# Designing a minibinder for a bacterial hemerythrin-like protein

The target is a hemerythrin-like domain-containing protein from Bacteria.

Target sequence: MAIVAWNEAFVTGVVTIDQQHRQLFDILNRLHDKSLNAHSDRTDLQASLDRLDQYARFHFTEEERLMEAGRYPDLELHRQSHERFRQKLAELKQLAEEGDLREAFAASLSFLLEFLVRHVQQEDRLYVPWVGRG

Starting binder: SKEKRNDKKMTKIYLKAVDIAEKYSEEEYEELSKEVVEEVVSEDGEKDEELLNLALGVAPLLGQLLFNQ

Structure prediction before any mutation:
């Protein structure tokens, strides 16, 4: 059972994007489970961040493709948000390698929760009216 | 930078919320987490409405993670 469950606050109505956002919930819930496990180590955190990186590469490419095809006027602002995500992810990977492990898990989980609120719930809804127009 | 300072504040809020969840009930968490958010966001004497609103949005989701175990 998912600890943070998919709900109406995260639905965009674009089926493929909603499916991809559900994958983010899986990554979040698994990272949370690892953070509670006394045997988790740097390799476990690094694997979660690598999966997040692979997810983001695929997901952001799909979002930007849809926004470009639909001529979403704020595409460049949205791309900047995706670039900021990648920069912060790189910082988290460095912290996971070199920093305090408890802090690295906390920073990673905090970042994902922030991303759900700021990006998924708010920013990703803005391009929906443009999807399928072009 | 301000962005790095805000990242550290969010991590601090996360860690304090974990401490609250270990000691208090889910009902008590709701109020105590709001107090922590307000205290940490304003630590440097700054009023950052965007950070405050973000942290107030995160705290309930974090509660779901902490109390559904």
């Amino acid at each position: 059972m998912a600890i943070v469950a998919w709900n109406e606050a995260f639905v965009t109505g674009v089926v493929t994007i909603d499916q991809q956002h559900r994958q983010l919930f899986d990554i979040l819930n698994r990272l949370h489970d690892k953070s509670l496990n006394a045997h988790s180590d740097r390799t476990d955190l690094q694997a979660s961040l690598d999966r997040l990186d692979q997810y983001a590469r695929f997901h952001f490419t799909e979002e930007e493709r849809l926004m470009e095809a639909g001529r979403y006027p704020d595409l460049e602002l949205h791309r900047q948000s995706h670039e900021r995500f990648r920069q912060k992810l790189a910082e988290l990977k460095q912290l996971a390698e070199e920093g305090d492990l408890r802090e690295a898990f906390a920073a990673s989980l905090s970042f994902l929760l922030e991303f759900l609120v700021r990006h998924v719930q708010q920013e990703d809804r803005l391009y929906v009216p443009w999807v399928g127009r072009g | 930078s301000k962005e790095k300072r805000n990242d550290k504040k969010m991590t601090k809020i996360y860690l304090k919320a974990v401490d609250i969840a270990e000691k208090y009930s889910e009902e008590e968490y709701e109020e105590l987490s709001k107090e922590v958010v307000e205290e940490v966001v304003s630590e440097d004497g700054e009023k950052d409405e965007e950070l405050l609103n973000l942290a107030l949005g995160v705290a309930p989701l974090l509660g779901q993670l902490l109390f559904n175990q």

All structures and changes in binding described here are computed predictions, not measurements.

## The C-terminal end of binder helix 3

The first design, L65F, ranks about level with the start, which remains the running best. Binder L65 lies against target I3, V4, H32 and L113. Phenylalanine keeps these neighbors and reaches L28, but loses a backbone hydrogen bond to H32. This largely nonpolar patch appears to accept either side chain.

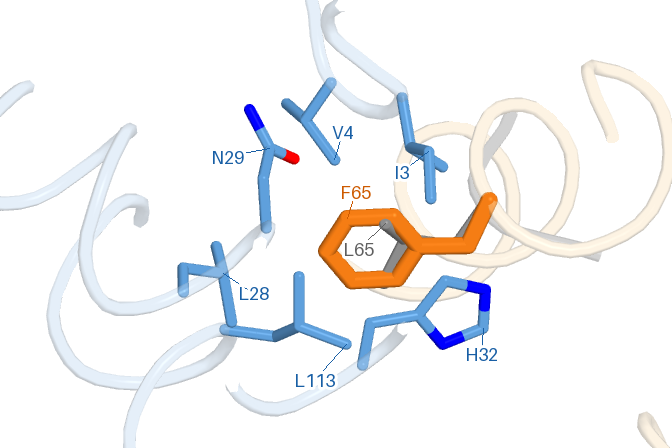
L65F near target I3, V4, L28, H32 and L113, with the old side chain gray, the new one orange and target residues blue. In every panel, a dashed line is a polar contact in that particular model; some don't hold up in repeat predictions, and the text doesn't count them.

With L62E + Q64A, predicted affinity falls sharply. Binder L62 rests on target L113, while binder Q64 only grazes I3 and V4. The variant cannot be placed reliably on the target, so its contacts are unknown. A carboxylate against a leucine would plausibly be costly.

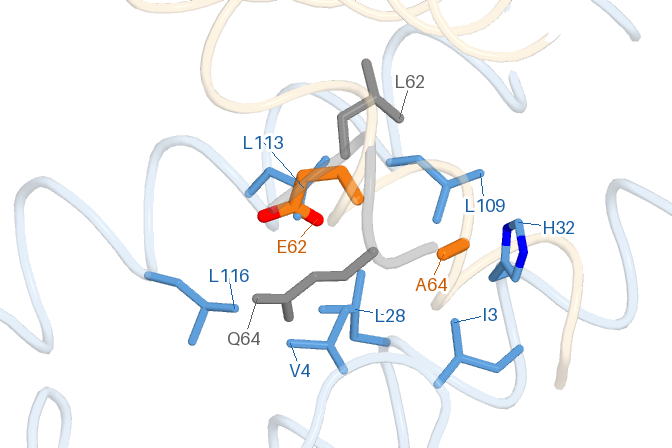
L62E + Q64A laid onto the earlier pose, near target I3, V4 and L113.

Q64A alone leaves the ranking essentially unchanged. Alanine still brushes target I3 and gives up only a marginal contact with V4. That points to L62E as the likely cause of the previous loss.

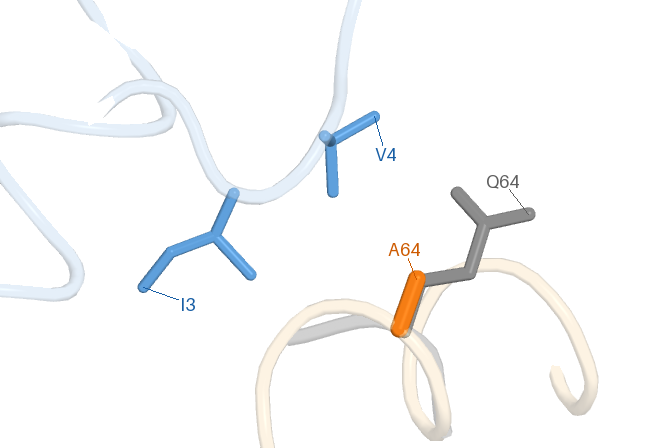
Q64A beside target I3 and V4.

## The surface around target E114 and R118

M10N + L54R is about as likely to bind as the start, by the model. In helix 1, asparagine loses the methionine's contact with target E114 and its backbone hydrogen bond to S110. In helix 3, L54 touches target E114, V117 and R118. Arginine loses V117 and forms a salt bridge with E114, but sits near the like-charged R118. Gains and losses may cancel.

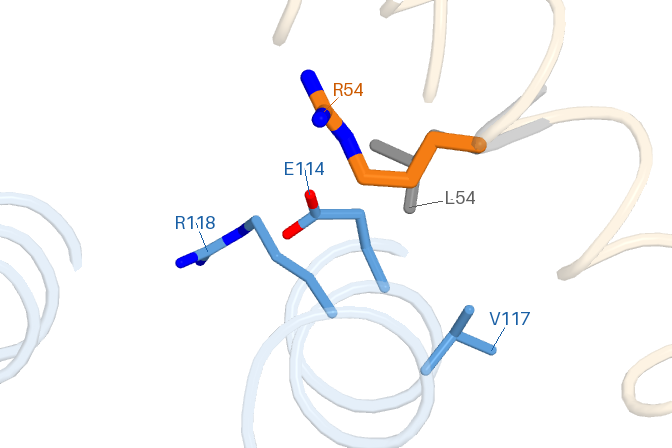
L54R among target E114, V117 and R118.

L54A ranks higher and becomes the running best. Alanine touches only target R118, while new hydrogen bonds appear elsewhere: binder T11 to target S110, and a backbone bond between binder E50 and target R118. A smaller side chain may let the helices settle together more comfortably.

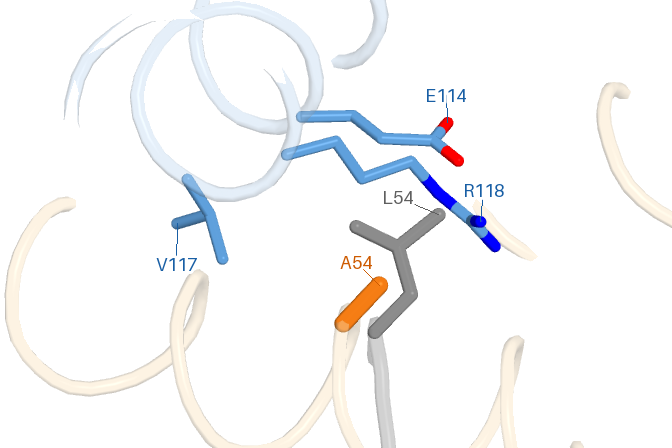
L54A beside target E114, V117 and R118.

Predicted affinity holds steady with A54V, so alanine stays. Valine regains target E114 and V117, while the backbone hydrogen bond between binder E50 and R118 disappears. There seems to be room for a compact branched side chain, with no net reward.

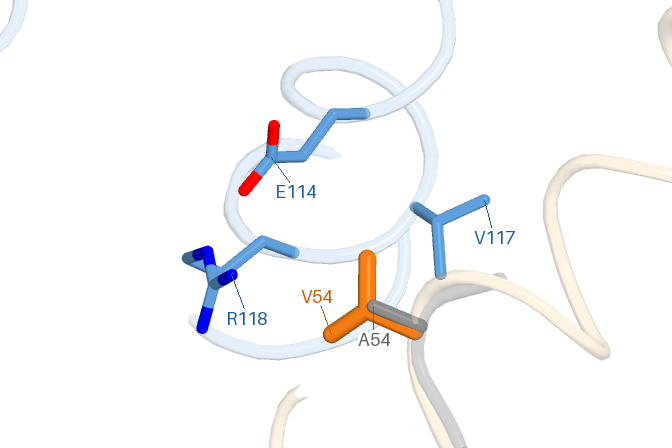
A54V facing target E114, V117 and R118.

## The binder's termini and helices 1 and 2

E3I + Q69N makes no clear difference to the ranking. Isoleucine removes the salt bridge from binder E3 to target K88 and finds no lasting partner. At the binder's C-terminus, asparagine meets target A2, replacing faint contacts with I3 and L36. The salt bridge looks dispensable, at least in this pairing.

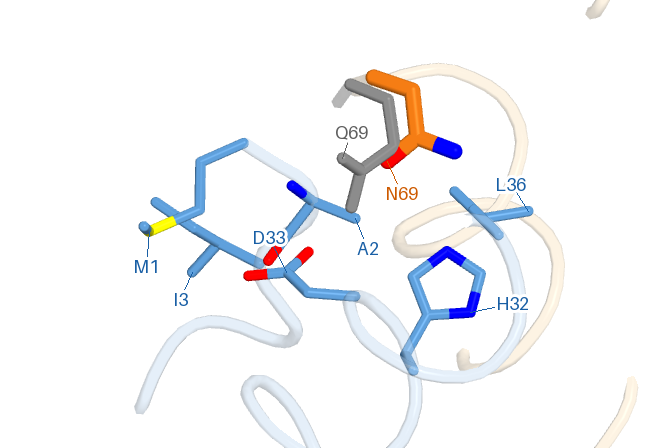
Q69N near target M1, A2, I3 and L36.

The T11I design is expected to be a stronger binder and takes over as the running best. Binder T11 touches target A106 and A107 and hydrogen-bonds to S110, whereas isoleucine keeps only A107. A nonpolar side chain may suit this alanine-lined surface better, and burying it avoids stripping water from a hydroxyl.

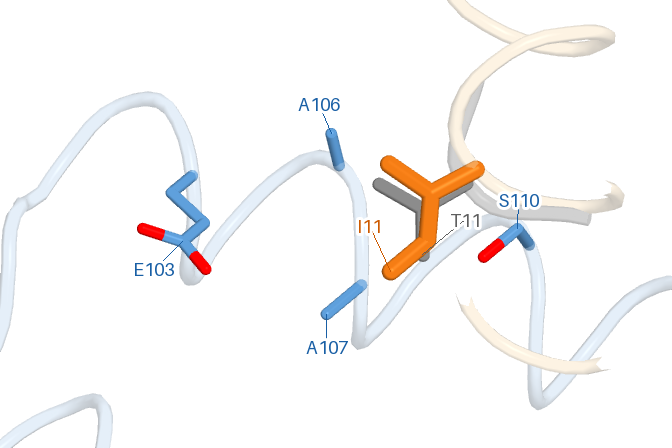
T11I beside target A106, A107 and S110.

S42N, in helix 2, ranks far lower. Neither serine nor asparagine makes a lasting contact with the target, and the only addition is between binder L61 and target L113. The contacts do not explain the drop, which might arise within the binder's own fold.

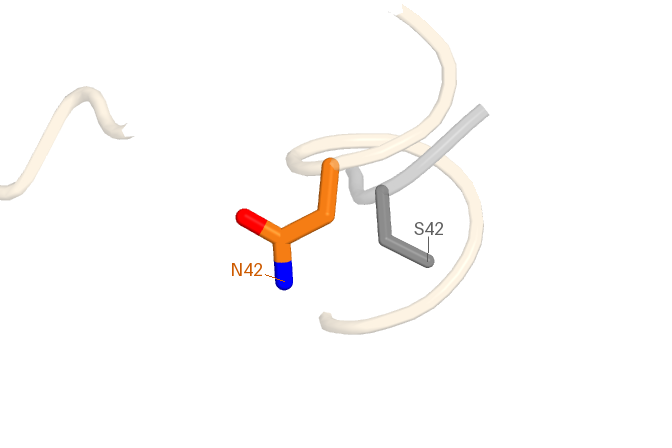
S42N, with no target residue close enough to show.

## Helix 3 and its neighbors

L61F is much less likely to bind, by the model. Binder L61 leans on target F10, and phenylalanine keeps that contact while adding V117. The broad, rigid ring may fit this hydrophobic site poorly despite touching more of it.

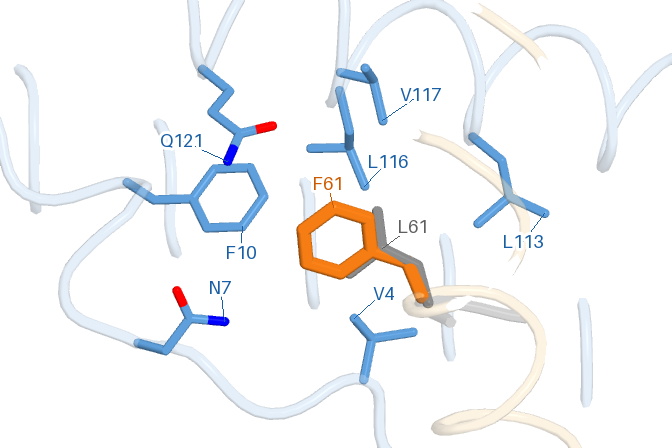
L61F near target F10, L113, L116 and V117.

Predicted affinity rises with A21G + A59I, the new running best, which also carries L54A and T11I. Neither position 21 in helix 1 nor position 59 in helix 3 holds a contact with the target, before or after. Altered packing inside the binder is one possibility, and neither substitution can be credited separately.

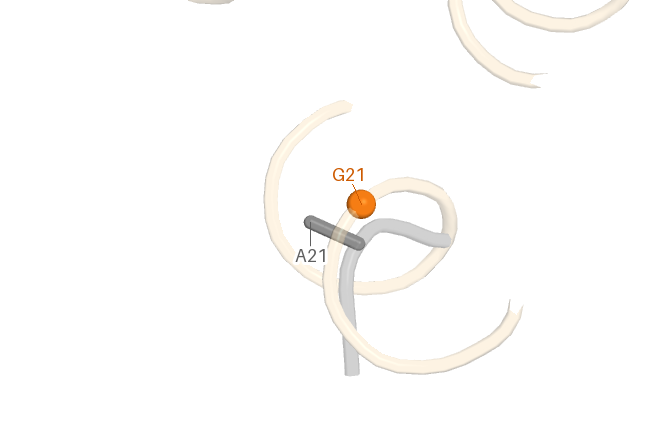
A21G, with no target residue within drawing range.

E50Q + L65F ranks alongside the running best and is not kept. Glutamine loses the salt bridge from binder E50 to target R118 but retains the backbone hydrogen bond. Phenylalanine adds target I3 and N29, keeps V4, L28 and H32, and leaves L113, which binder L61 now reaches. Again, the larger ring brings no evident benefit.

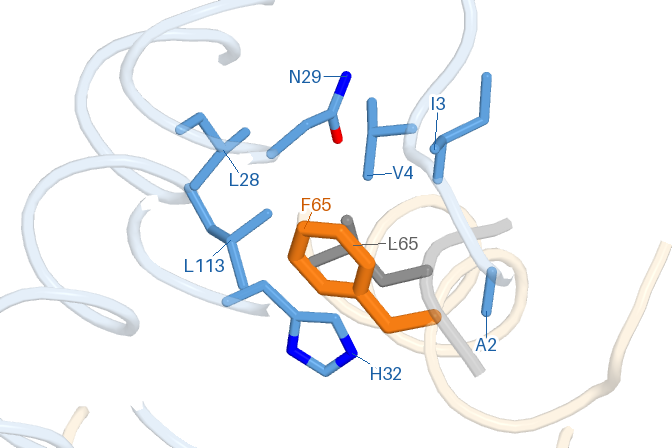
L65F among target I3, V4, L28, N29 and H32.

On its own, E50Q also leaves predicted affinity about the same. Both the salt bridge and the backbone hydrogen bond to target R118 go, while binder N68 gains a bond between its backbone and that of target I3. The negative charge at position 50 appears optional.

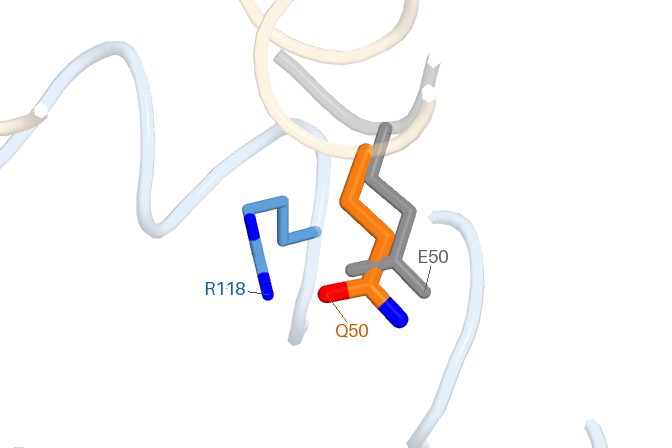
E50Q next to target R118.

L61R + N68S is expected to be a far weaker binder. In the running best, L61 nestles against target F10 and L116, and N68 only skims M1, A2 and I3. No trustworthy arrangement of the new complex emerges. Putting a charge into the hydrophobic site is the likelier cause, though the pair is not separated.

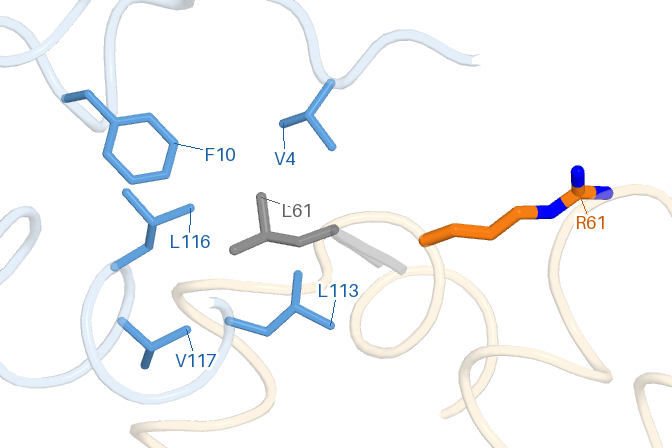
L61R overlaid on the earlier pose, near target F10, L113, L116 and V117.

## The N-terminal half of helix 3

L51F + G57P ranks lower. Position 51 trades a glancing contact with target R118 for one with E114, and proline presses on V117, which glycine only brushes. Binder M10 and L61 gain contacts, but A54 loses R118. Proline lacks the amide hydrogen a helix needs and may distort this one, although L51F could also contribute.

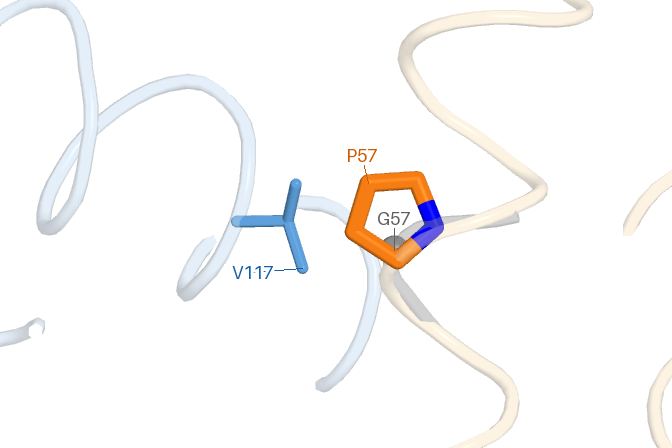
G57P beside target V117.

With A54L, which restores the starting residue, predicted affinity falls. Leucine again spans target E114, V117 and R118, and binder E50 loses its salt bridge. Since E50Q loses that bridge without penalty, crowding by leucine is the more plausible explanation.

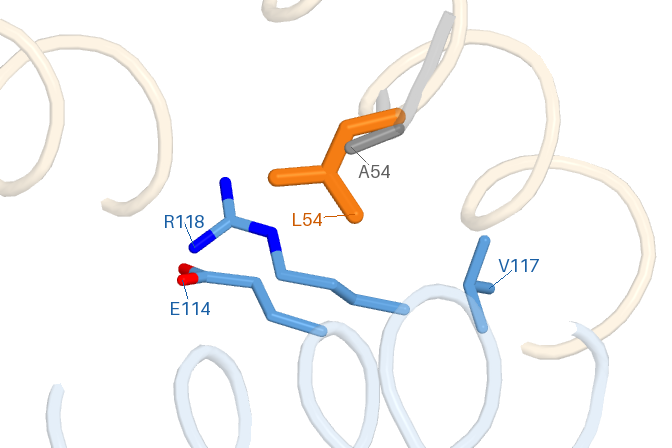
A54L against target E114, V117 and R118.

By the model, L51I + A54K is far less likely to bind. Isoleucine loses the faint contact with target R118, and lysine touches E114 instead of R118, without forming a salt bridge. Binder M10 also loses E114, and E50 its bridge to R118. A long side chain at 54 may disturb this region, but the share due to L51I is unknown.

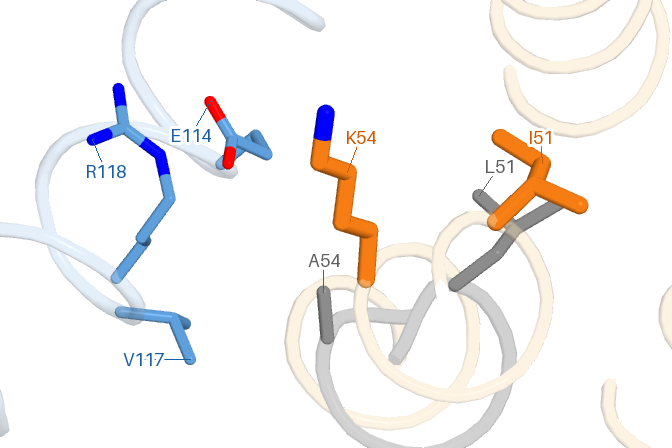
L51I + A54K near target E114, V117 and R118.

E50D ties with the running best, which stays. The shorter aspartate keeps the salt bridge to target R118 but loses the backbone hydrogen bond, further suggesting that this position is permissive.

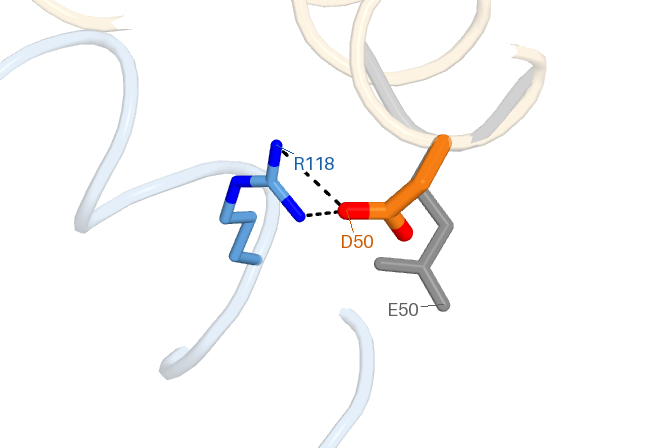
E50D beside target R118.

## What the target wants

The best design overall is L54A + T11I + A21G + A59I. It ranks far higher than the start, and its interface is predicted with confidence.

Final binder: SKEKRNDKKMIKIYLKAVDIGEKYSEEEYEELSKEVVEEVVSEDGEKDEELLNAALGVIPLLGQLLFNQ

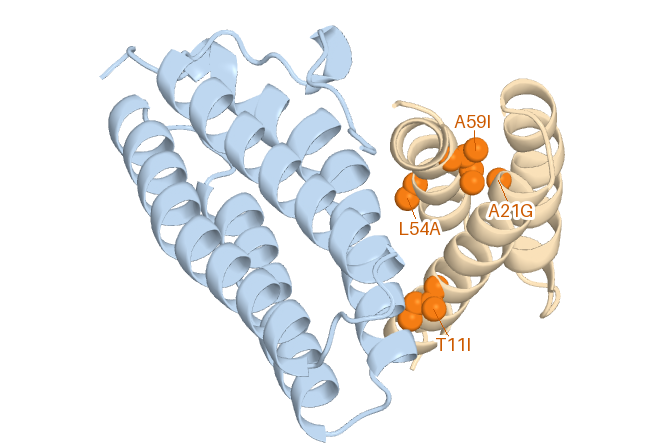
The final complex, with the target pale blue, the binder pale orange and the substituted side chains as orange spheres.

The predictions favor a mostly hydrophobic interface carried by binder helices 1 and 3. In helix 3, L61 meets target F10 and L116, V58 and L62 cover L113, and L65 lies among V4, L28, H32 and L113. Leucine is the favored choice at 61 and 62, where designs introducing a charge rank far lower, as does phenylalanine at 61. Position 65 accepts leucine or phenylalanine.

In helix 1, isoleucine is preferred to threonine at 11, facing target A107. Binder Y14 and L15, never varied, cover the neighboring surface around A106. Position 54, opposite target R118, does best with a small residue, alanine or valine.

Polar contacts at the rim seem more forgiving: binder position 50 takes glutamate, aspartate or glutamine. The predictions argue against long side chains at 54 and, less certainly, proline within helix 3. They also favor keeping S42 and the G21 and I59 pair, even though none of these binder residues holds a contact with the target.